# A nanobody against ribosomal protein bL17

The target was large ribosomal subunit protein bL17 from Actinomycetota: MTTCSPSPTSARSPSTRSSSVSTSGACRCAPRRSEVQGTPTKGRRLGGDAAHQKAMLGNLVASLVAAEALVTTESKAKAMRPVVEKVITKARKGGVHNQRQVVALIRDKDMANKLFEEIAPRYSDRPGGYTRILKLGPRHGDNAPMARIELV

The starting nanobody, numbered sequentially like the target: QVQLVETGGGLVQAGGSLRLSCAASGNTSNIFRMGWYRQAPGKQRELVAAIDSNGSTNYADSVQGRFTISRDNAKNAVYLQMNSLTPEDTAVYFCNAISDSPSDPDIAYEYWGQGTQVTVSS

This is the structural model for those sequences.
């Protein structure tokens, strides 16, 4: 099984994929698969290997921080929510240590700065619950359920 | 890139009716949801009504039965018929459209109009 990026893997263990595939991309690269082919999972299965999924979630979180709202699939909105809550909590705590951790999580220094300087002060008296997810129904094509995630 | 232009707002007496229109122009072929939001002074913007490309509608509880959303796909337009208006319906009404991204299947684009004022006098 086994291809998502149109890029091959030359390494021998089959791509660093840890067994799942699915979801969200055009195989971007283009190609064929269908699927998710592994064992069914409960809840939010995102496909791809863990490092790729972590990078994708970090990018989505940075996009949310930039625009303060984001429309994506319902599964990705739910997957990114705990990461958003975590980075806002770290930004509320402040300090260089927490800022470095946020930069590592979202890989975007400018959006980490926005979190610490602009966004976190809004929540000084709020210990959690910084996001809201609104269901928007299916999109064209694959009918994926879509959602809006936004900072409250 | 999509532009949304609202028309039809204005001043009306309580119990009256208004019809808002929103025309979409630009790259409209990937729009899968259009709708109306409103924002009264000092309040957060809230959903009023939405319609997807399959014709399914969603209404806020406060307007159910009084407002009707409809869509003209040939004109890329959406309409909000507002009946039995009350002063609590006074707000700026914004047209909203959501479009698939042609380049990134993980994100959809959200577009907003400039808003049209609706004022309901008591």
């Amino acid at each position: 099984m086994t291809t998502c990026s149109p890029s091959p893997t030359s390494a021998r263990s089959p791509s660093t994929r840890s067994s799942s595939v699915s979801t969200s991309g055009a195989c971007r690269c283009a190609p064929r698969r269908s699927e998710v082919q592994g064992t069914p999972t409960k809840g939010r299965r995102l496909g791809g290997d863990a490092a790729h999924q972590k990078a994708m979630l970090g990018n989505l979180v940075a996009s949310l921080v930039a625009a303060e709202a984001l429309v994506t699939t319902e599964s990705k909105a739910k997957a990114m929510r705990p990461v958003v809550e975590k980075v806002i909590t770290k930004a509320r705590k402040g300090g260089v240590h927490n800022q470095r951790q946020v930069v590592a999580l979202i890989r975007d220094k400018d959006m980490a700065n926005k979190l610490f300087e602009e966004i976190a002060p809004r929540y000084s008296d709020r210990p959690g619950g910084y996001t809201r997810i609104l269901k928007l129904g299916p999109r064209h094509g694959d009918n994926a359920p879509m959602a809006r995630i936004e900072l409250v | 890139q999509v532009q949304l232009v609202e028309t039809g707002g204005g001043l009306v007496q309580a119990g009256g009716s208004l019809r808002l229109s929103c025309a979409a122009s630009g790259n409209t072929s990937n729009i899968f949801r259009m709708g109306w939001y409103r924002q009264a002074p000092g309040k957060q913007r809230e959903l009023v009504a939405a319609i997807d490309s399959n014709g399914s509608t969603n209404y806020a509880d406060s307007v159910q039965g009084r407002f009707t959303i409809s869509r003209d796909n040939a004109k890329n337009a959406v309409y909000l018929q507002m009946n039995s208006l009350t002063p609590e319906d006074t707000a700026v009404y914004f047209c909203n459209a959501i479009s698939d991204s042609p380049s990134d299947p993980d994100i959809a684009y959200e577009y907003w109009g400039q808003g049209t004022q609706v004022t309901v006098s008591s």

All structures and binding effects described here were predicted by computation, not measured in a laboratory.

## CDR3 and the surface around target Val71

The first design, D106Y in CDR3, was predicted to be strongly deleterious. The binder's Asp106 had formed a salt bridge with target Lys76, packed against Met56 and Lys76, and made a backbone hydrogen bond to Thr72. The tyrosine variant could not be placed reliably, plausibly because a bulky, uncharged ring could not replace the charge pairing.

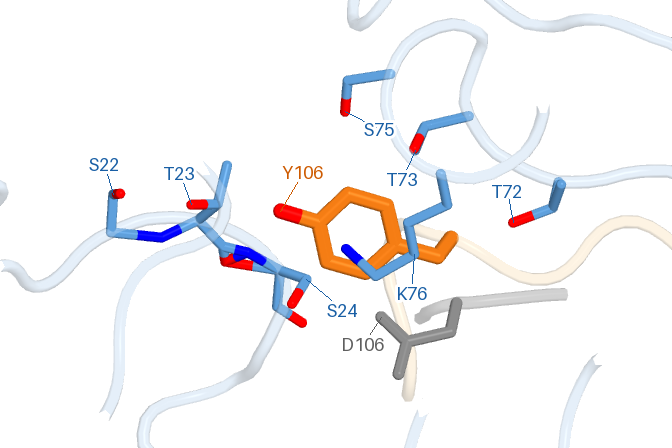
D106Y overlaid on the earlier pose near target Thr72 and Lys76, with the old side chain gray, the new one orange and target residues blue. Dashes in these pictures mark polar contacts in a single prediction; the discussion ignores those that don't recur across predictions.

A108Y was expected to hurt binding. Ala108 had rested against target Val71, the two joined by a backbone hydrogen bond. The variant's position was uncertain, but such close backbone pairing may have left little room for a ring.

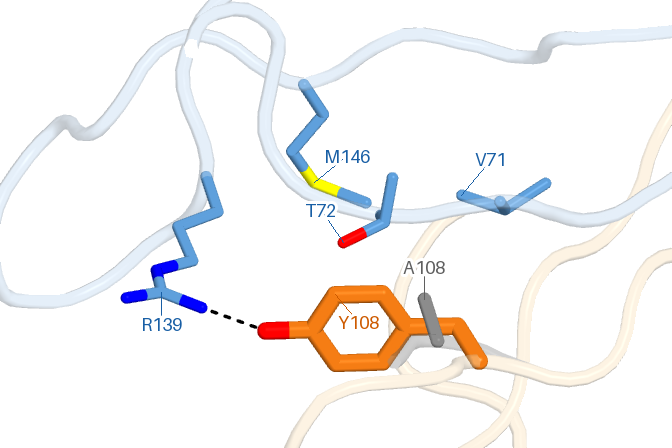
A108Y with target Val71, Thr72, Arg139 and Met146.

I107F gave a poorer predicted binder. Ile107 had lain against target Leu60 and Leu70. Phenylalanine kept the hydrophobic character but yielded no dependable model of the complex, perhaps because its rigid ring fitted this surface badly.

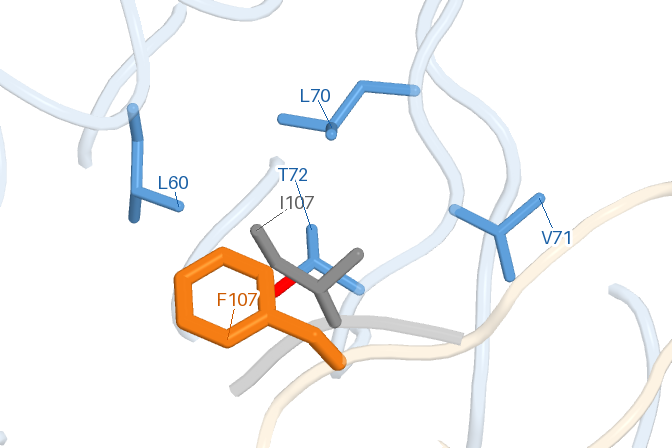
I107F overlaid on the earlier pose near target Leu60 and Leu70.

A108L was predicted to impair binding severely, and its placement was also unresolved. With leucine and tyrosine both faring worse than alanine, the site beside target Val71 appeared to need a small residue.

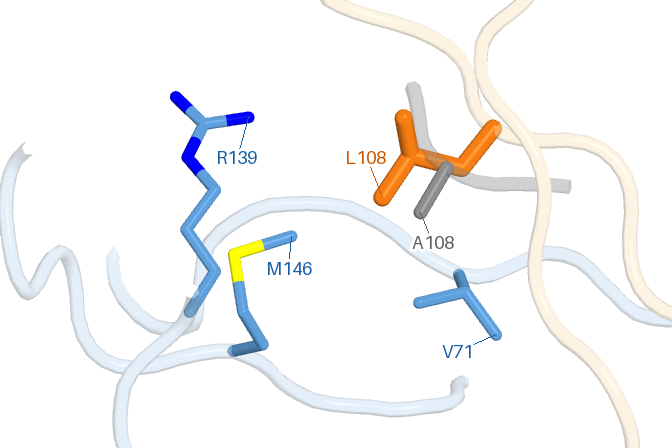
A108L with target Val71, Arg139 and Met146.

I107G was predicted to be deleterious. Glycine removed the side chain that had met target Leu60 and Leu70, and probably loosened the loop as well. No clear binding arrangement emerged.

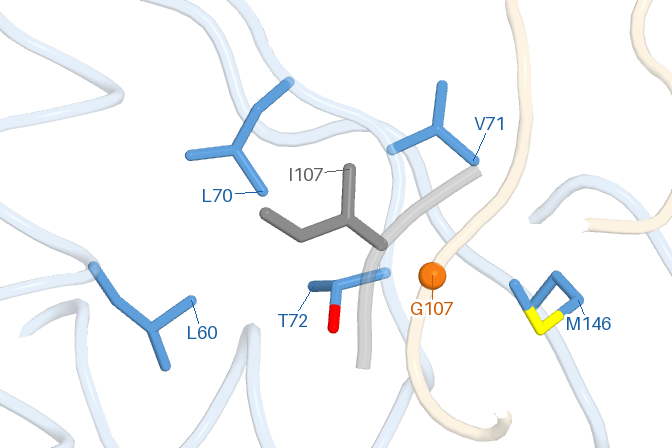
I107G with target Leu60, Leu70 and Val71.

## CDR1, CDR3 and the target's strands and helices

F32L, in CDR1, produced a far poorer predicted binder. Phe32 had nestled among target Pro138, Arg139, His140 and Met146. The variant's orientation was in doubt, but a smaller, branched side chain presumably could not cover this patch as the flat ring had.

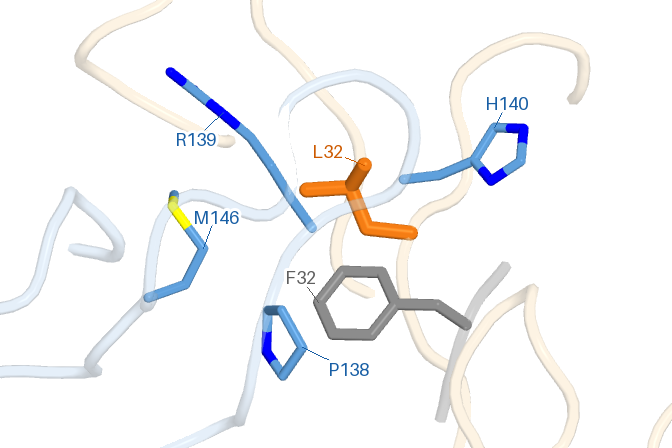
F32L with target Pro138, Arg139, His140 and Met146.

In CDR3, I98S was expected to hurt. Ile98 had made a nonpolar contact with target Leu136, which a short, polar serine would be unlikely to preserve. The modelled complex was again unreliable.

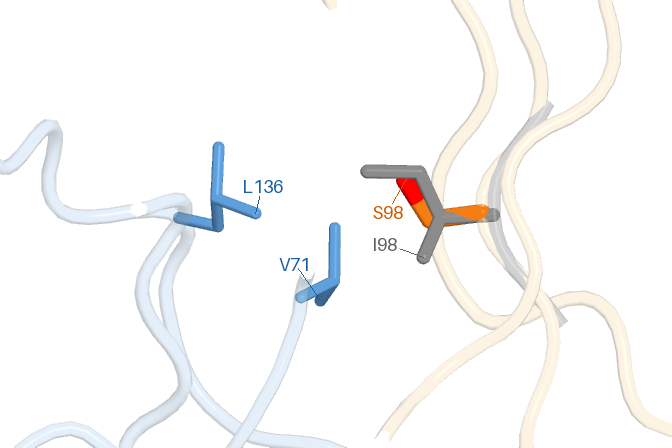
I98S overlaid on the earlier pose near target Val71 and Leu136.

The charge reversal E110K was predicted to be highly deleterious. Glu110 had leaned on target Val71 and formed a salt bridge with Arg148. Lysine gave no trustworthy placement, consistent with exchanging an attraction for repulsion between positive charges.

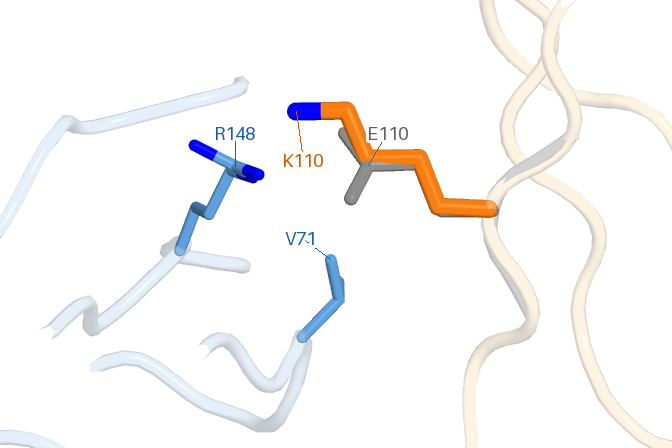
E110K overlaid on the earlier pose near target Val71 and Arg148.

I107R was predicted to improve binding and replaced the starting nanobody as the current lead. Where isoleucine had touched target Leu60 and Leu70, arginine kept the Leu60 contact and hydrogen-bonded to Ser63 in the same helical region. A flexible chain with a polar tip may have offered what phenylalanine and glycine could not, although the whole binder also shifted, so the cause need not have been local.

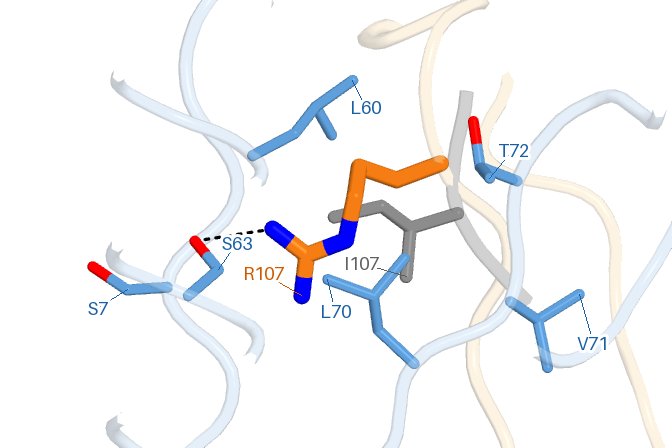
I107R with target Leu60, Ser63 and Leu70.

## The target segment from Leu134 to Asn143

N30F/S53R, spanning CDR1 and CDR2, was predicted to be beneficial and was carried forward. Asn30 had only grazed target His140, whereas Phe30 packed against it. Ser53 had hydrogen-bonded to His140; the longer Arg53 did likewise, lay along it and reached Asn143 with another hydrogen bond. The binder's Asp100 also came against His140 as Phe32 left it. Enclosing the histidine more fully may have helped, but neither change was tested alone.

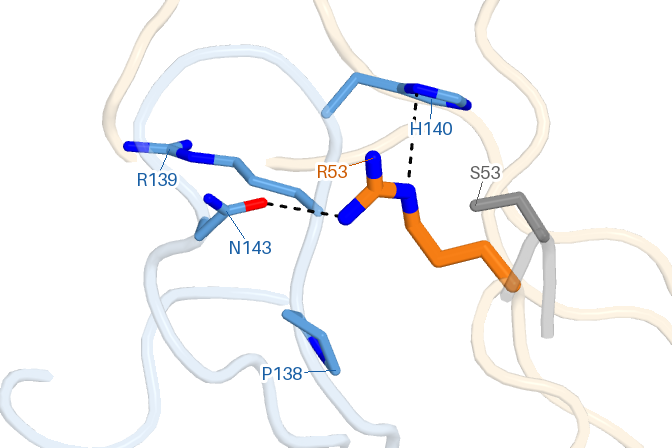
The S53R change of the pair, with target Pro138, Arg139, His140 and Asn143.

R33I/D52N, in the same loops, was a poorer predicted binder than the current lead. Ile33 still touched target Leu136 but lacked Arg33's hydrogen bond to its backbone. Asn52 bonded to the backbone of Pro138, which Asp52 had only brushed, and framework Gln44 met target Val152. However, binder Ile31 lost its backbone bond to His140, Arg53 its bond to Asn143, and Ile98 its contact with Leu136. These losses may have outweighed the gains, though neither change could be singled out.

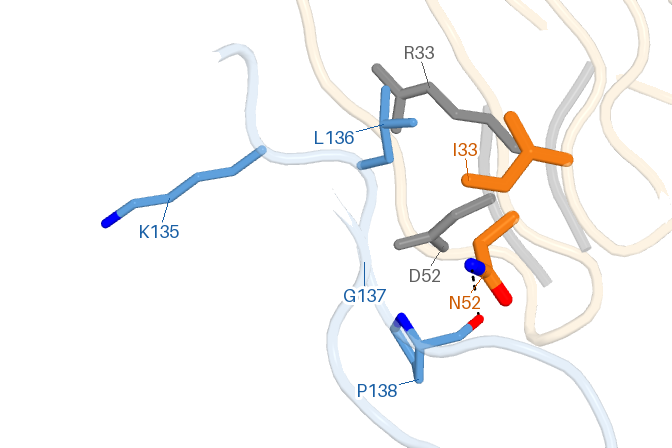
R33I/D52N with target Lys135, Leu136, Gly137 and Pro138.

N58Q, in CDR2, was expected to help, and it joined the current lead. Asn58 had made no lasting contact, while glutamine, a methylene longer, just reached target Leu134 and Lys135. Such light contact explained the result only in part.

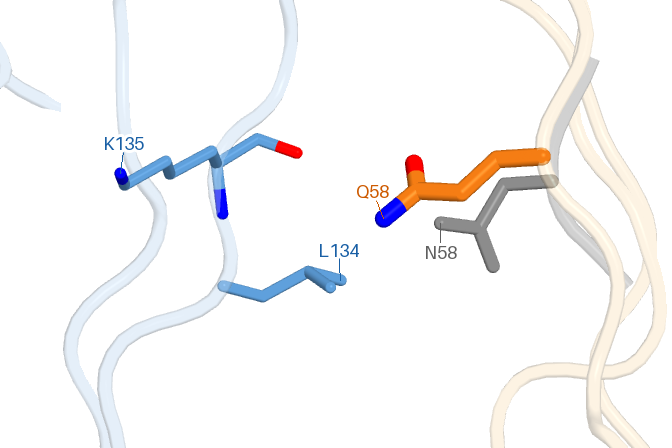
N58Q with target Leu134 and Lys135.

D100P, in CDR3, was predicted to impair binding. Asp100 had packed against target Arg139 and His140 and hydrogen-bonded to the His140 backbone. Proline, which has no polar side chain and constrains the loop, held none of these contacts. Binder Phe30 was seen against His140, but Arg107 left Leu60.

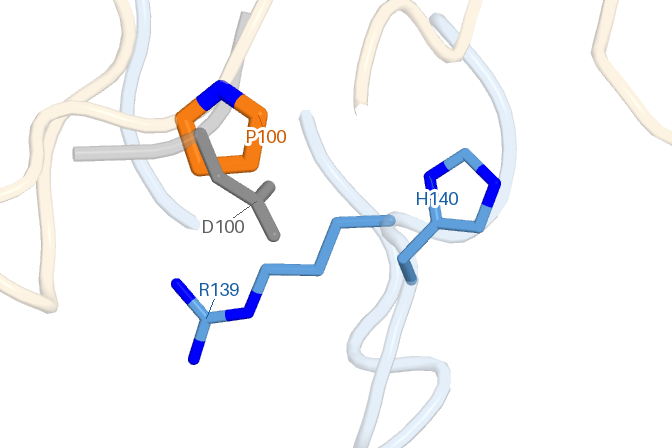
D100P with target Arg139 and His140.

R33F, in CDR1, gave a better predicted binder and became the current lead. Phenylalanine gave up arginine's hydrogen bond to the target Leu136 backbone but still packed on that leucine. Binder Phe32 joined it there, Phe30 lay against His140, and Gln58 gained a hydrogen bond to the Lys135 backbone. Meanwhile, Arg107 lost Leu60 and Ser63, and Glu110 slipped off Val71. An aromatic cluster around Leu136 seemed to repay these losses, which also suggested that losing Arg33's hydrogen bond did not by itself explain the R33I/D52N result.

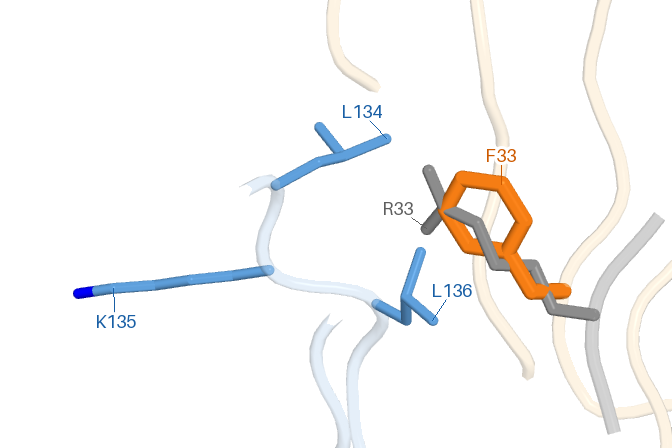
R33F with target Leu134, Lys135 and Leu136.

## The binder's loops around target Pro138 to Gly141

S103D was predicted to be roughly neutral and was not kept. Neither serine nor aspartate engaged the target from this CDR3 position, so the added charge apparently had no partner.

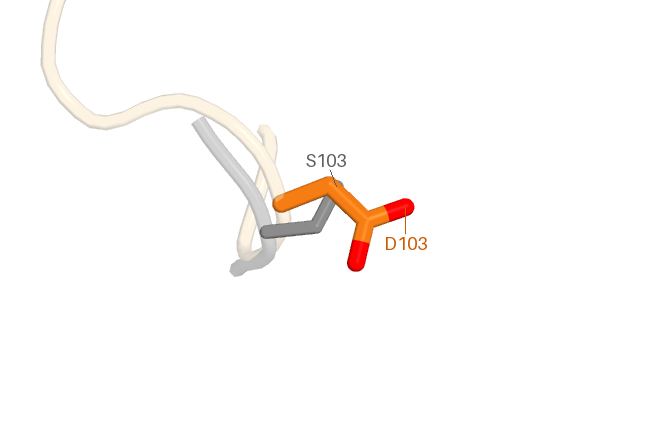
S103D, with no target residue close enough to be drawn.

S29I/D100Y, in CDR1 and CDR3, was expected to hurt. Ile29 made a backbone hydrogen bond to target His140, which Ser29 had scarcely reached. Tyr100 stayed against Arg139 but lost Asp100's packing on His140 and its bonds to the His140 and Gly141 backbones. Although binder Glu110 regained Val71, Pro105 lost its backbone bond to Arg139, and Asp106 lost its Thr72 bond and its packing on Lys76. Together with D100P, this suggested that aspartate helped seat CDR3, though S29I may have contributed.

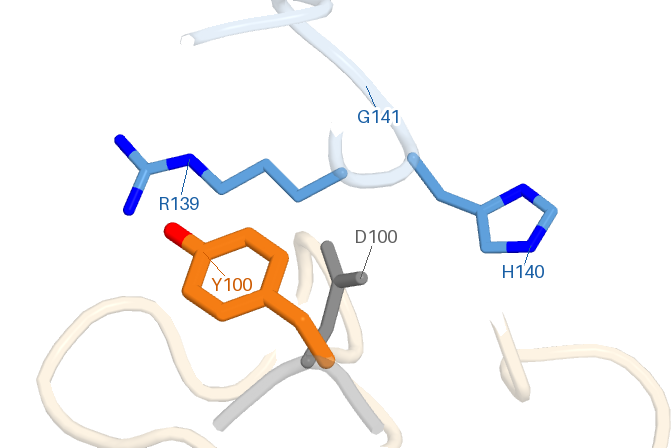
The D100Y change of the pair, with target Arg139, His140 and Gly141.

S99A made little predicted difference, and the current lead stood. This CDR3 position had no persistent target contact with either residue, so its hydroxyl appeared dispensable.

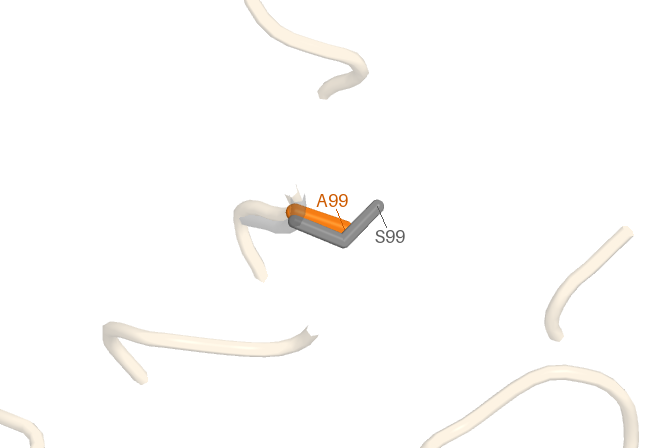
S99A, with the earlier binder overlaid on the new pose and no target residue near enough to show.

N54G, in CDR2, was likewise predicted to be about neutral and was set aside. Asn54 had only skimmed target Pro138, and glycine gave up that marginal contact at no evident cost.

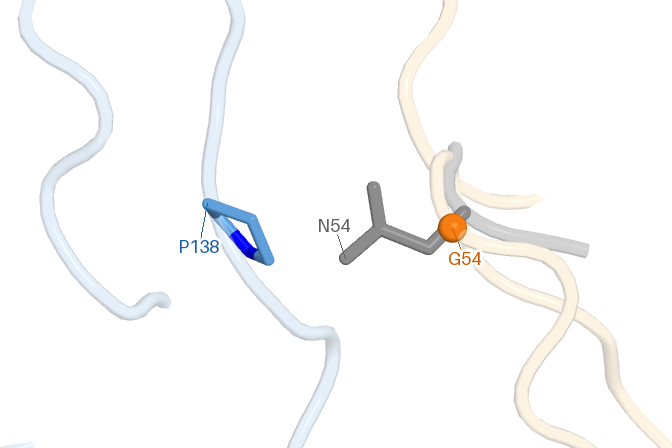
N54G with target Pro138.

## The interface as a whole

The best design carried N30F/R33F/S53R/N58Q/I107R and was a far better predicted binder than the starting nanobody, with a confidently modelled interface.

Its sequence was: QVQLVETGGGLVQAGGSLRLSCAASGNTSFIFFMGWYRQAPGKQRELVAAIDRNGSTQYADSVQGRFTISRDNAKNAVYLQMNSLTPEDTAVYFCNAISDSPSDPDRAYEYWGQGTQVTVSS

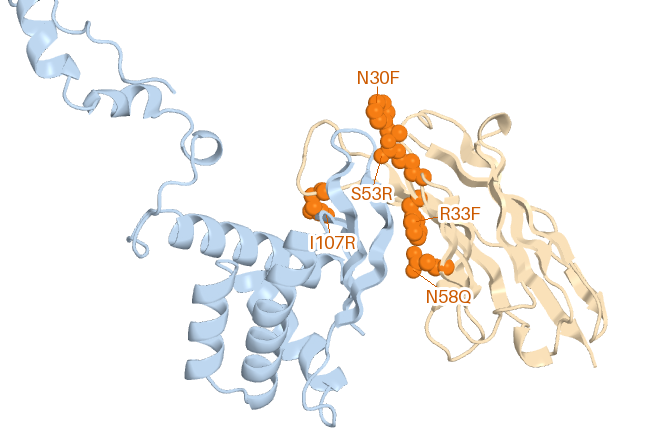
The final complex, with the target pale blue, the binder pale orange and side chains that differ from the start as orange spheres.

The predictions favored nonpolar cover for the target strand around Leu136. Binder Phe32, Phe33 and Ile98 all met that leucine, with Phe32 extending over Pro138, Arg139 and Met146, and framework Leu47 touching Leu134. Gln58 added a hydrogen bond to the Lys135 backbone. Around target His140, the preferred arrangement mixed packing with hydrogen bonds: aromatic Phe30 and long, polar Arg53, introduced together, alongside Asp100 and the backbone of Ile31.

Elsewhere in CDR3, the predictions favored acidic residues at 106 and 110, facing target Lys76 and Arg148, and a small alanine at 108 against Val71. Backbone bonds from Pro105 to Arg139 and from Asp106 to Thr72 accompanied these. Arginine was the best residue tried at 107, although its contacts did not persist in the final model. The changes tried at 54, 99 and 103 mattered little.

The predictions argued against removing either acidic partner of the target's basic residues, enlarging position 108, shrinking the nonpolar side chains at 32 and 98, placing phenylalanine or glycine at 107, or giving up the polar contacts of Asp100.